# Substitutions in a minibinder against bacterial ElaA

The target is the bacterial protein ElaA.

Target sequence: MLDIKVKKFNELTIQELYSLLKLRSEIFVVEQDCVYQDLDGKDTKSLHVIGLKNNEVVAYTRIFKPGDYFDIASIGRVAVHKDHRKYGYGKDIMHASINAVNDKFKEQKIKISAQTYLNKFYTELGFEAIGEGYLEDGIPHIAMVKE

Starting minibinder: GFRELFEEIEETLEEIRRYARRLRRYPVPEDFKRARRIVYRKAYAFLFAYYNGVYPNELDEEDREALEDFLEEMRDFLKRSRRALRRYRRQ

Folding the sequences together gives this model.
């Protein structure tokens, strides 16, 4: 069973911080072969939703209150460790993130920027595409909102 | 159901990664690298959705076609990778 915690940046232990950043680097930079500035200066103002197995972060998001990233609350950096992908942890960490937006920020509306290839995953979680698609690093994206 | 398509995507991705490691020492063109990154990110997205139950017991015609088209795109890129390696080794 996945142990999920919601922490402010300054509440993360050094070990938790290292583990979540390692996971983000492994997935978004190394696995996807995409050079970009993953550490973008926004981690200090987000809540960190960490899913733990054996004291390692194996599932993760970061969440922002309205105004800190988008004009409404947002979820980003959705990640599951490659060795733990077959257990539904992506849905588990997203449910925890949605609940945290509600409980910690007192918000119902959530906006994400999603790769269009993940449209069905987010639609099953109650998100709906809005506006027109756009490209990020040559990959199609679309904004999606959950009411 | 459609487990076999996702297994083929995983296998083909692994082969593409093997050729990527072998091609690392050669000056492959930027458009080749860009095409490879697109394959990686599409494969990641489809596999992530699959493992999170998006396709548990059904795949509509549109999704089936998209996955089959992507698998063919991957196989074409794998052939391109093999040809590139063969060309560099002949030089």
């Amino acid at each position: 069973m996945l142990d999920i915690k919601v922490k402010k940046f300054n509440e993360l232990t050094i070990q938790e911080l290292y583990s979540l950043l390692k996971l983000r680097s492994e997935i978004f930079v190394v696995e996807q072969d995409c050079v970009y500035q993953d550490l973008d200066g926004k981690d200090t103002k987000s809540l960190h939703v960490i899913g733990l197995k054996n004291n390692e972060v194996v599932a993760y998001t970061r969440i922002f209150k309205p105004g800190d990233y988008f004009d409404i609350a947002s979820i980003g950096r959705v990640a599951v460790h490659k060795d733990h992908r077959k257990y539904g942890y992506g849905k588990d960490i997203m449910h925890a993130s949605i609940n945290a937006v509600n409980d910690k920020f007192k918000e119902q509306k959530i906006k994400i920027s999603a790769q269009t290839y993940l449209n069905k995953f987010y639609t099953e979680l109650g998100f709906e595409a809005i506006g027109e698609g756009y490209l990020e690093d040559g990959i199609p994206h679309i904004a999606m909102v959950k009411e | 159901g459609f487990r076999e398509l996702f297994e083929e995507i995983e296998e083909t991705l692994e082969e593409i990664r093997r050729y990527a490691r072998r091609l690392r020492r050669y000056p492959v063109p930027e458009d080749f690298k860009r095409a490879r990154r697109i394959v990686y990110r599409k494969a990641y997205a489809f596999l992530f959705a699959y493992y999170n139950g998006v396709y548990p017991n059904e795949l509509d015609e549109e999704d089936r076609e998209a996955l089959e088209d992507f698998l063919e795109e991957m196989r074409d890129f794998l052939k391109r990778s093999r040809r590139a390696l063969r060309r560099y080794r002949r030089q």

All structures and binding changes here are predicted by computation, not measured.

## Helix 2 and its neighbours

Step 1 changes binder Arg41 to His, Ala49 to Ile, Tyr51 to Gln and Val54 to Lys. Arg41 lies against target Gln32 and Ile139 and pairs with Asp137, while Ala49 grazes target Leu118. Tyr51 rests on target Arg85 and Lys86, and Val54 on target Lys120 and Phe121. Versus the starting design, the variant is predicted to bind far worse. His41 lacks the salt bridge, Gln51 trades its packing for a backbone hydrogen bond, and Lys54 loses contact. Together these losses probably outweigh Ile49's closer fit against target Leu118.

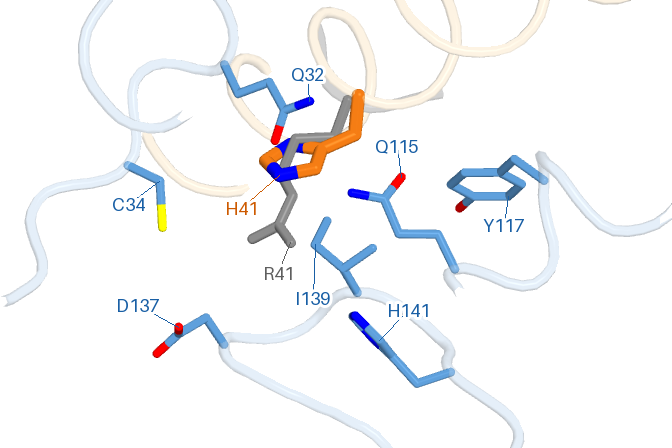
Arg41 (gray) to His (orange), with target residues in blue, including Gln32, Asp137 and Ile139. Each close-up shows one of several predicted models, with close polar atoms joined by dashes; only those that persist from model to model count as bonds in the text.

Step 2 changes binder Tyr40, which leans on target Gln32 and Asp33, to Ile. Following this substitution, the binder is expected to bind more tightly, and Ile40 is carried forward. It only brushes target Glu31 and Gln32, while binder Ile38 now reaches target Gly138. Some contacts elsewhere go, including binder Asp60's salt bridge to target Lys120. Removing the bulky ring may let the helix settle better.

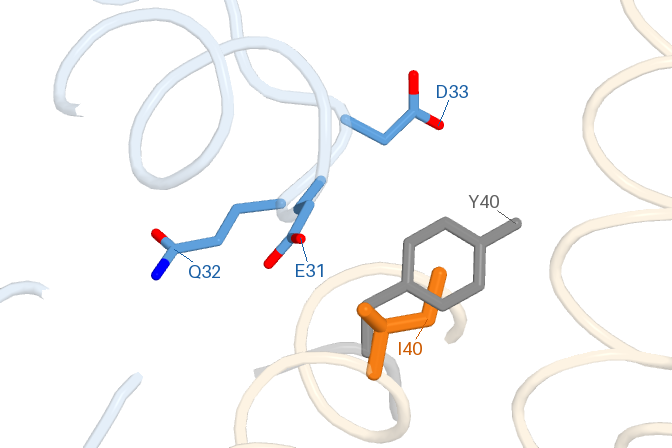
Tyr40 to Ile, beside target Glu31, Gln32 and Asp33.

Step 3 changes binder Phe48 to Asn. The ring sits among target Val80, Gly90, Leu118 and Phe121. As long as Asn48 is included, the binder is predicted to fall far short of the best design so far. Asn48 finds no lasting contact, presumably because a small polar amide cannot fill this hydrophobic patch.

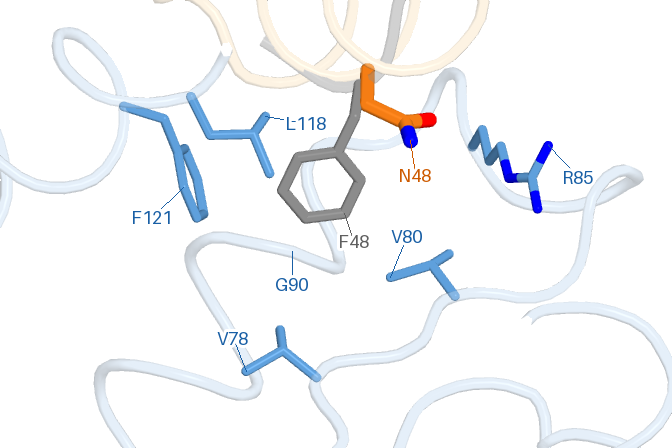
Phe48 to Asn, with target Val80, Gly90, Leu118 and Phe121.

Step 4 changes binder Glu10 to Gln, Arg24 to Lys, Arg36 to Asn and Lys42 to His. From helix 1, Glu10 grazes target Lys86 and Arg24 grazes target Asp33. Arg36 forms a salt bridge with that aspartate, and Lys42 lies on target Tyr117. In the prediction, the set appears to compromise binding severely. Yet Lys24 takes over the salt bridge, Asn36 hydrogen-bonds to the same aspartate and His42 stays on the tyrosine, so the contacts do not readily explain the drop.

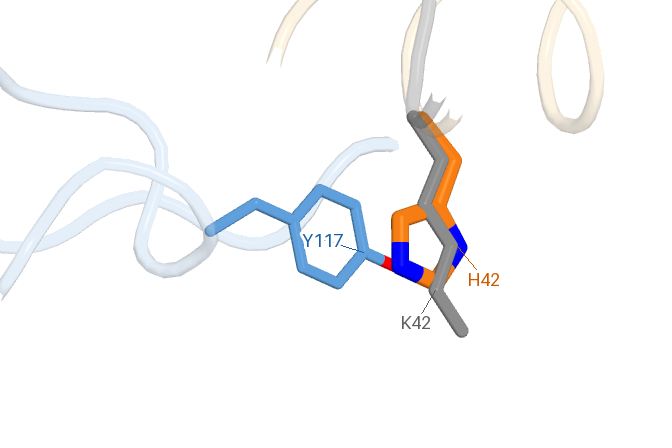
Lys42 to His, next to target Tyr117.

Step 5 changes binder Glu10 to Asp, Tyr44 to Phe, Phe48 to Ser and Tyr51 to Gln. Tyr44 rests on target Glu31 and Phe48 occupies the hydrophobic patch. Tyr51 covers target Arg85 and Lys86, with Glu10 just reaching the latter. With these substitutions, the modelled complex seems much more loosely bound. The binder cannot be placed reliably, so new contacts are unknown. Losing Phe48 plausibly contributes, given step 3.

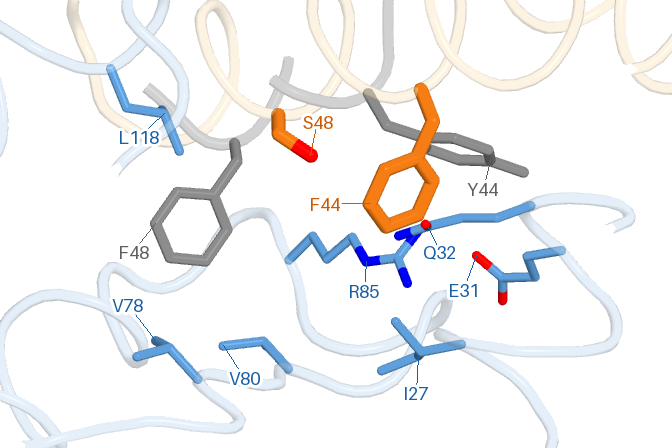
Tyr44 to Phe and Phe48 to Ser, with target Glu31, Val80 and Leu118.

Step 6 changes binder Phe46 to Val, Phe48 to Gln, Ala49 to Lys and Asp63 to Leu. Around Phe48 and its patch, Phe46 brushes target Tyr117 and Ala49 brushes target Leu118; Asp63, on helix 3, pairs with target Lys120. For this variant, predicted binding strength shrinks sharply, and no dependable arrangement emerges. Polar groups facing a greasy surface and the removal of a salt-bridging carboxylate could both matter.

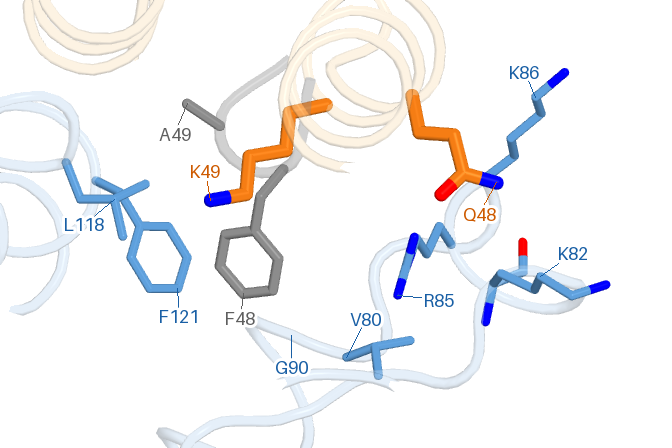
Phe48 to Gln and Ala49 to Lys, laid onto the earlier pose near target Val80, Leu118 and Phe121.

Step 7 changes binder Lys42 to Ile, Ala45 to Lys, Gly53 to Ala and Val54 to Ala. Lys42 and Ala45 share target Tyr117, and Ala45 also meets target Leu118. In the loop, Gly53 skims target Glu124 and Val54 rests on target Lys120 and Phe121. Versus the best design so far, computed binding is far worse, and the binder's position is uncertain. A long, charged lysine may not fit where alanine sat, though this step does not isolate it.

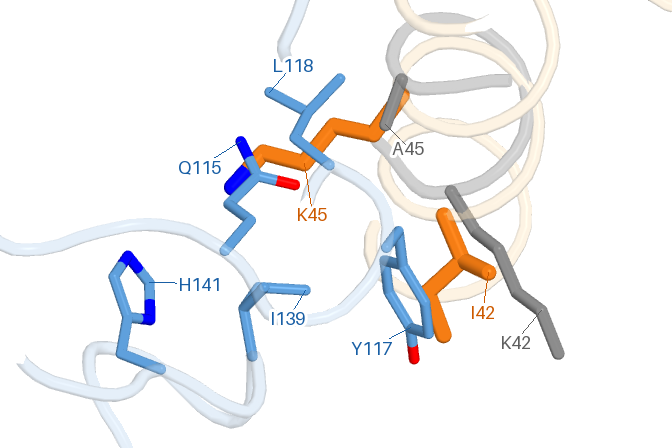
Ala45 to Lys and Lys42 to Ile, laid onto the earlier pose near target Tyr117, Leu118 and Ile139.

Step 8 changes binder Ile40, in light contact with target Glu31 and Gln32, to Leu. Following this substitution, the binder is predicted to bind less tightly. Leu40 presses on target Gln32 and Asp33, as tyrosine did. Binder Arg41 loses its hydrogen bond to target Gln32, and binder Phe46 replaces Ala45 against target Tyr117. Since leucine and isoleucine are isomers, shape seems to matter here, perhaps by altering how the helix sits.

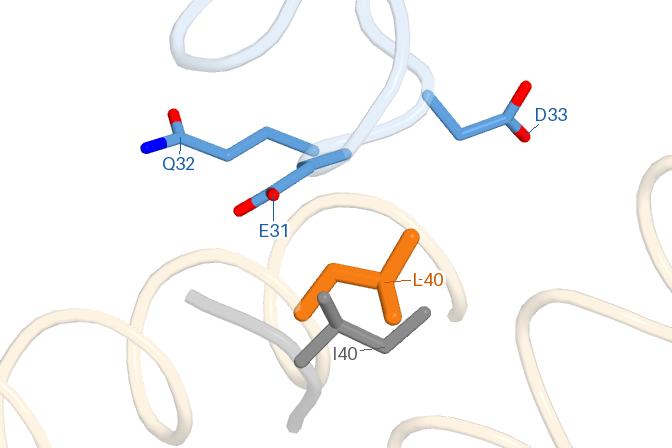
Ile40 to Leu, beside target Glu31, Gln32 and Asp33.

## The loop and the flanking helices

Step 9 changes binder Val39 to Ala, Phe46 to Leu, Val54 to Thr and Lys79 to Arg. Val39 and Lys79 have no regular partner on the target, Phe46 grazes target Tyr117, and Val54 lies on target Lys120 and Phe121. With all four included, the binder is expected to outbind the best design so far, and all are carried forward. Thr54 stays against target Lys120 and hydrogen-bonds to target Glu124, while contacts at the other three positions hardly change. Adding a hydroxyl within valine's shape is a plausible explanation, but the credit belongs to the group.

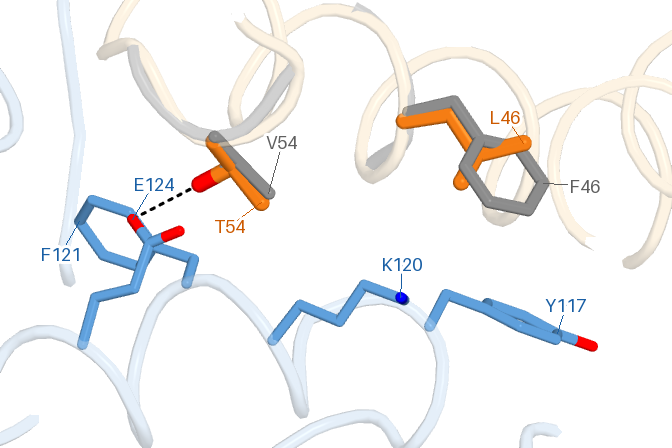
Val54 to Thr and Phe46 to Leu, with target Tyr117, Lys120, Phe121 and Glu124.

Step 10 changes binder Ala20 to Thr, Arg24 to Ile, Arg36 to Leu and Lys42 to Leu. Ala20 skims target Asp33, Arg36 pairs with it, Arg24 has no stable contact, and Lys42 lies on target Tyr117. As modelled, the set appears to weaken binding greatly. Leu42 meets target Tyr117 and Ile139, but Leu36 leaves the aspartate and binder Thr54 loses its hydrogen bond. The extra hydrophobic contact probably cannot repay those polar losses.

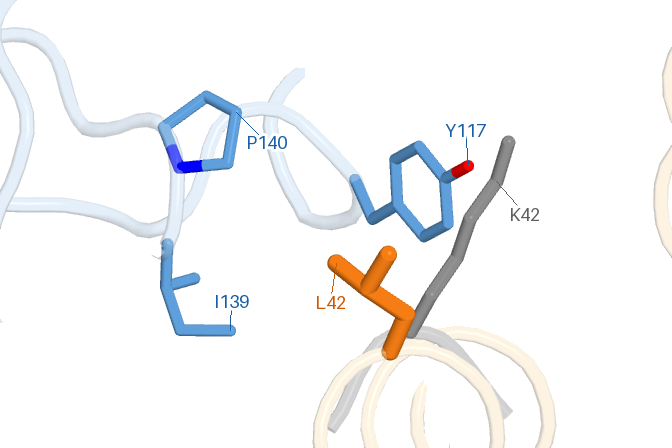
Lys42 to Leu, with target Tyr117, Ile139 and Pro140.

Step 11 changes binder Arg17 to Gly, Arg37 to Met, Phe48 to Trp and Tyr51 to Glu. Arg17 rests on target Glu31, and Arg37 makes glancing contacts around target Asp33 and Ile139. Phe48 sits on target Gly90 and Phe121, and Tyr51 on target Arg85 and Lys86. With these substitutions, the predicted complex seems more loosely bound. Even so, Trp48 covers more of the patch, Met37 meets target Cys34, and Glu51 forms a salt bridge with target Lys86. Gly17 loses its contact and may destabilize helix 1, or tryptophan may be too bulky; the step cannot separate these possibilities.

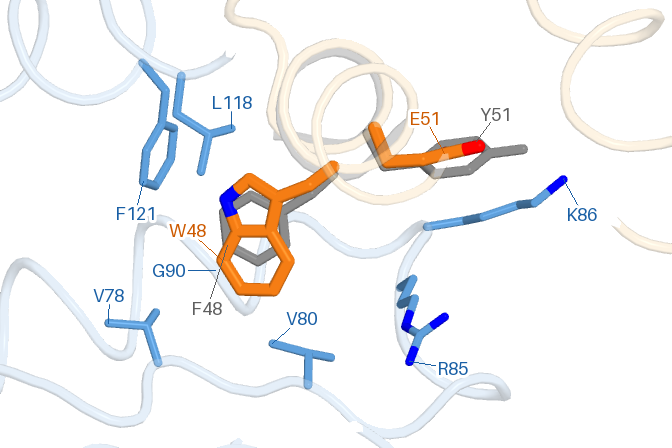
Phe48 to Trp and Tyr51 to Glu, with target Val80, Arg85, Lys86 and Phe121.

Step 12 changes binder Glu65, a helix 3 residue with no lasting target contact, to Arg. For this variant, predicted binding strength stays about the same, and the substitution is not kept. Arg65 finds no partner either, which probably explains why reversing the charge matters so little.

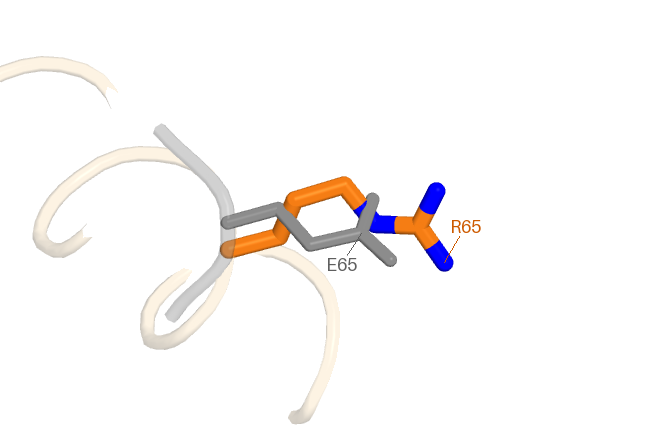
Glu65 to Arg, with no target residue near enough to draw.

## Along the binding face of helix 2

Step 13 changes binder Arg17 to Gln, Ile40 to His, Asn52 to Leu and Gly53 to Arg. Arg17 lies on target Glu31, Ile40 skims target Glu31 through Asp33, and Gly53 grazes target Glu124. Asn52 nestles against target Gly88, Gly90 and Phe121, hydrogen-bonding to the backbone of target Gly90 and Lys91. Versus the best design so far, the variant is predicted to bind far worse, with no trustworthy placement. Leucine cannot make asparagine's side-chain hydrogen bonds, which is one possible cause.

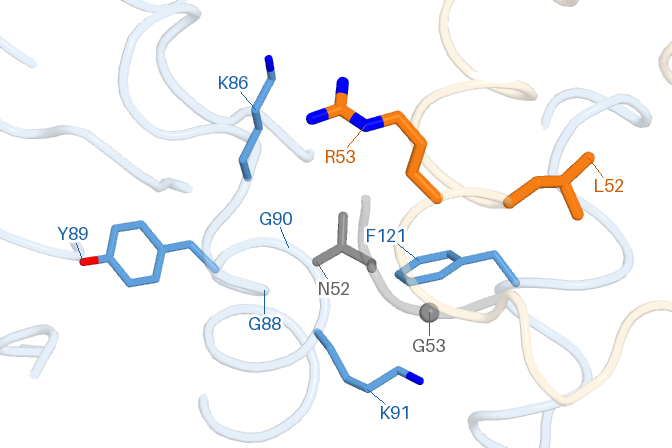
Asn52 to Leu and Gly53 to Arg, laid onto the earlier pose near target Gly88, Gly90, Lys91 and Phe121.

Step 14 changes binder Ile38 to Met, Arg41 to Glu, Tyr44 to Asn and Ala45 to Val. Ile38 brushes target Tyr117, Gly138 and Ile139, while Arg41 hydrogen-bonds to target Gln32 and lies on Ile139. Tyr44 meets target Glu31, and Ala45 meets target Tyr117 and Leu118. Following these substitutions, the binder is expected to bind much less tightly. Asn44 largely withdraws, although Met38 settles on target Ile139 and both Glu41 and Val45 add target Gln115. The contacts alone explain little, but a negative charge near target Asp137 may be unfavorable.

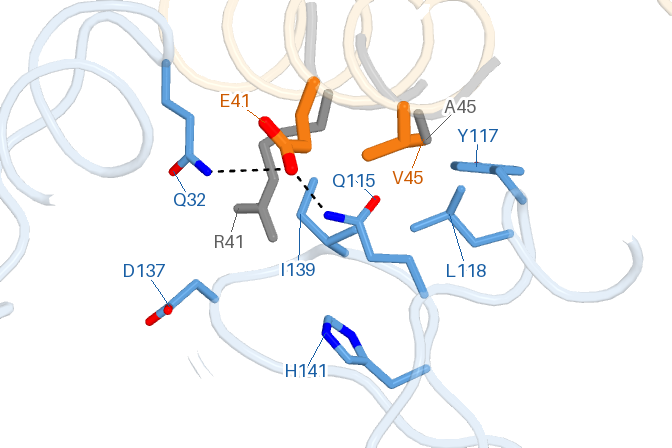
Arg41 to Glu and Ala45 to Val, with target Gln32, Gln115, Tyr117 and Asp137.

Step 15 changes binder Leu13 to Asp, Ile40 to Phe, Ala45 to Gly and Thr54 to Val. Leu13 has no regular target contact, and Ile40 skims target Glu31 through Asp33. Ala45 sits on target Tyr117 and Leu118, and Thr54 bonds to target Glu124. As long as this set is included, the binder is predicted to trail the best design so far by a wide margin. Phe40 presses on target Asp33, Gly45 gives up most of its packing, and Val54 loses the hydrogen bond. Asp13 stays off the target but may disturb the binder's own fold.

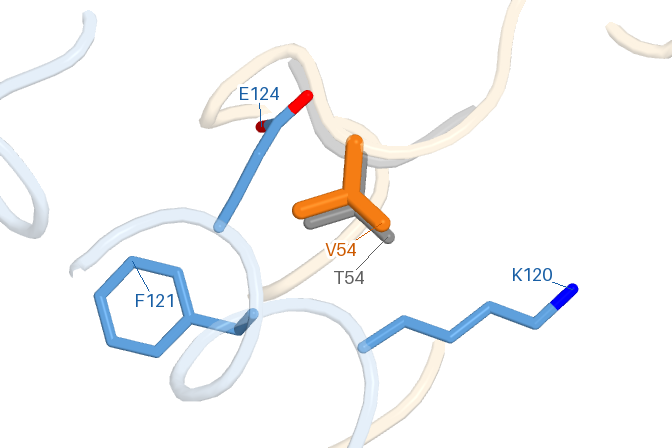
Thr54 to Val, with target Lys120, Phe121 and Glu124.

Step 16 changes binder Arg36 to His, Ile38 to Gly, Tyr51 to Glu and Asn52 to Gln. Arg36 pairs with target Asp33, Ile38 lightly meets the surface around target Ile139, Tyr51 covers target Arg85 and Lys86, and Asn52 holds the backbone of target Gly90 and Lys91. The computation suggests a large loss of binding. His36 offers a hydrogen bond instead of the salt bridge, and Glu51 keeps only target Arg85. Gln52 bonds to the backbone of target Arg85 and Gly90, while binder Phe48 leaves that glycine. The longer amide may displace this end of the helix, and Gly38 may loosen it further back.

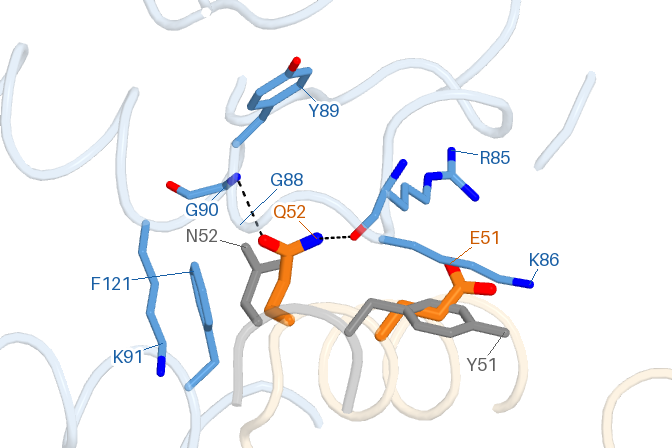
Asn52 to Gln and Tyr51 to Glu, with target Arg85, Lys86, Gly90 and Lys91.

Step 17 changes binder Ala45 to Ser, Leu46 to Lys, Tyr51 to Phe and Thr54 to Val. Ala45 lies on target Tyr117 and Leu118, Leu46 grazes that tyrosine, Tyr51 rests on target Arg85 and Lys86, and Thr54 bonds to target Glu124. With these substitutions, the modelled complex seems far more loosely bound. Ser45 adds a hydrogen bond to target Gln115 and Phe51 keeps its packing, but Lys46 loses contact and Val54 cannot bond to the glutamate. Binder Arg17 also approaches target Lys82, so charge repulsion may contribute.

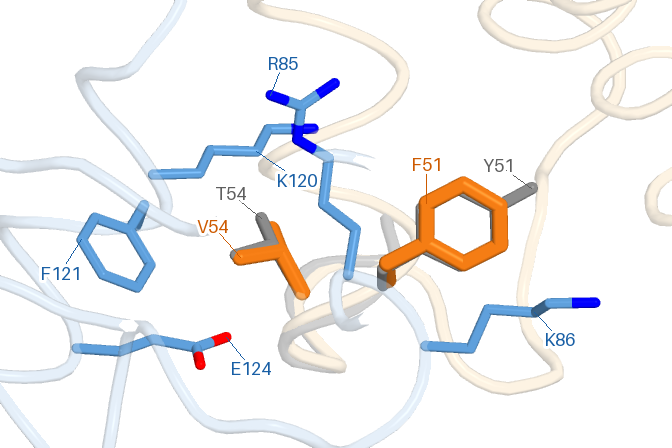
Thr54 to Val and Tyr51 to Phe, with target Arg85, Lys86, Lys120 and Glu124.

## The whole interface

The best design overall comes from step 9 and is predicted, with a confidently modelled interface, to bind better than the start. It carries Val39 to Ala, Tyr40 to Ile, Phe46 to Leu, Val54 to Thr and Lys79 to Arg.

Final sequence: GFRELFEEIEETLEEIRRYARRLRRYPVPEDFKRARRIAIRKAYALLFAYYNGTYPNELDEEDREALEDFLEEMRDFLRRSRRALRRYRRQ

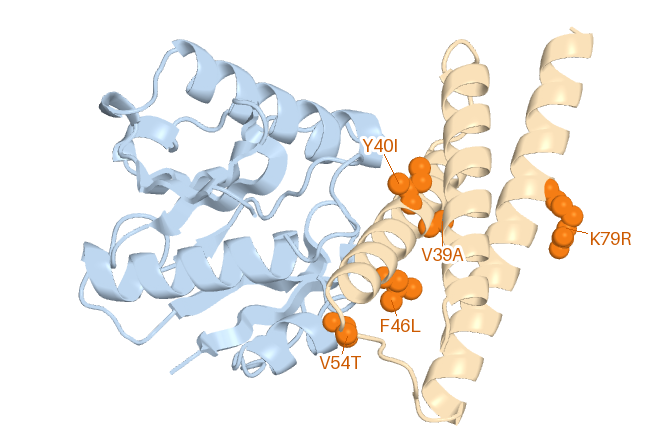
The final complex, with the target pale blue, the binder pale orange and side chains that differ from the start as orange spheres.

The predictions most clearly favor two binder residues, each tested alone. One is Phe48, whose hydrophobic ring lies on the patch around target Gly90 and Phe121. The other is Ile40, which sits lightly beside target Gln32 and does better than tyrosine or leucine.

The remaining preferences come from grouped substitutions and are less certain. At the end of helix 2 and in the loop, the predictions favor short hydrogen-bonding side chains: Asn52 for the backbone of target Gly90 and Lys91, and Thr54 for target Glu124. They favor a small Ala45 against target Tyr117 and Leu118, with aromatic Tyr44 on target Glu31 and Tyr51 on target Arg85 and Lys86. Long basic side chains line the rest: Arg17 at target Glu31, Arg36 at target Asp33, Arg41 at target Gln32 and Ile139, and Lys42 at target Tyr117. Binder Asp63 supplies an acidic partner for target Lys120.

The predictions disfavor polar replacements for Phe48, and sets that remove Asn52, Ala45 or the interface arginines. Extra contacts alone are a poor guide, since several variants gain them and are still predicted to bind worse.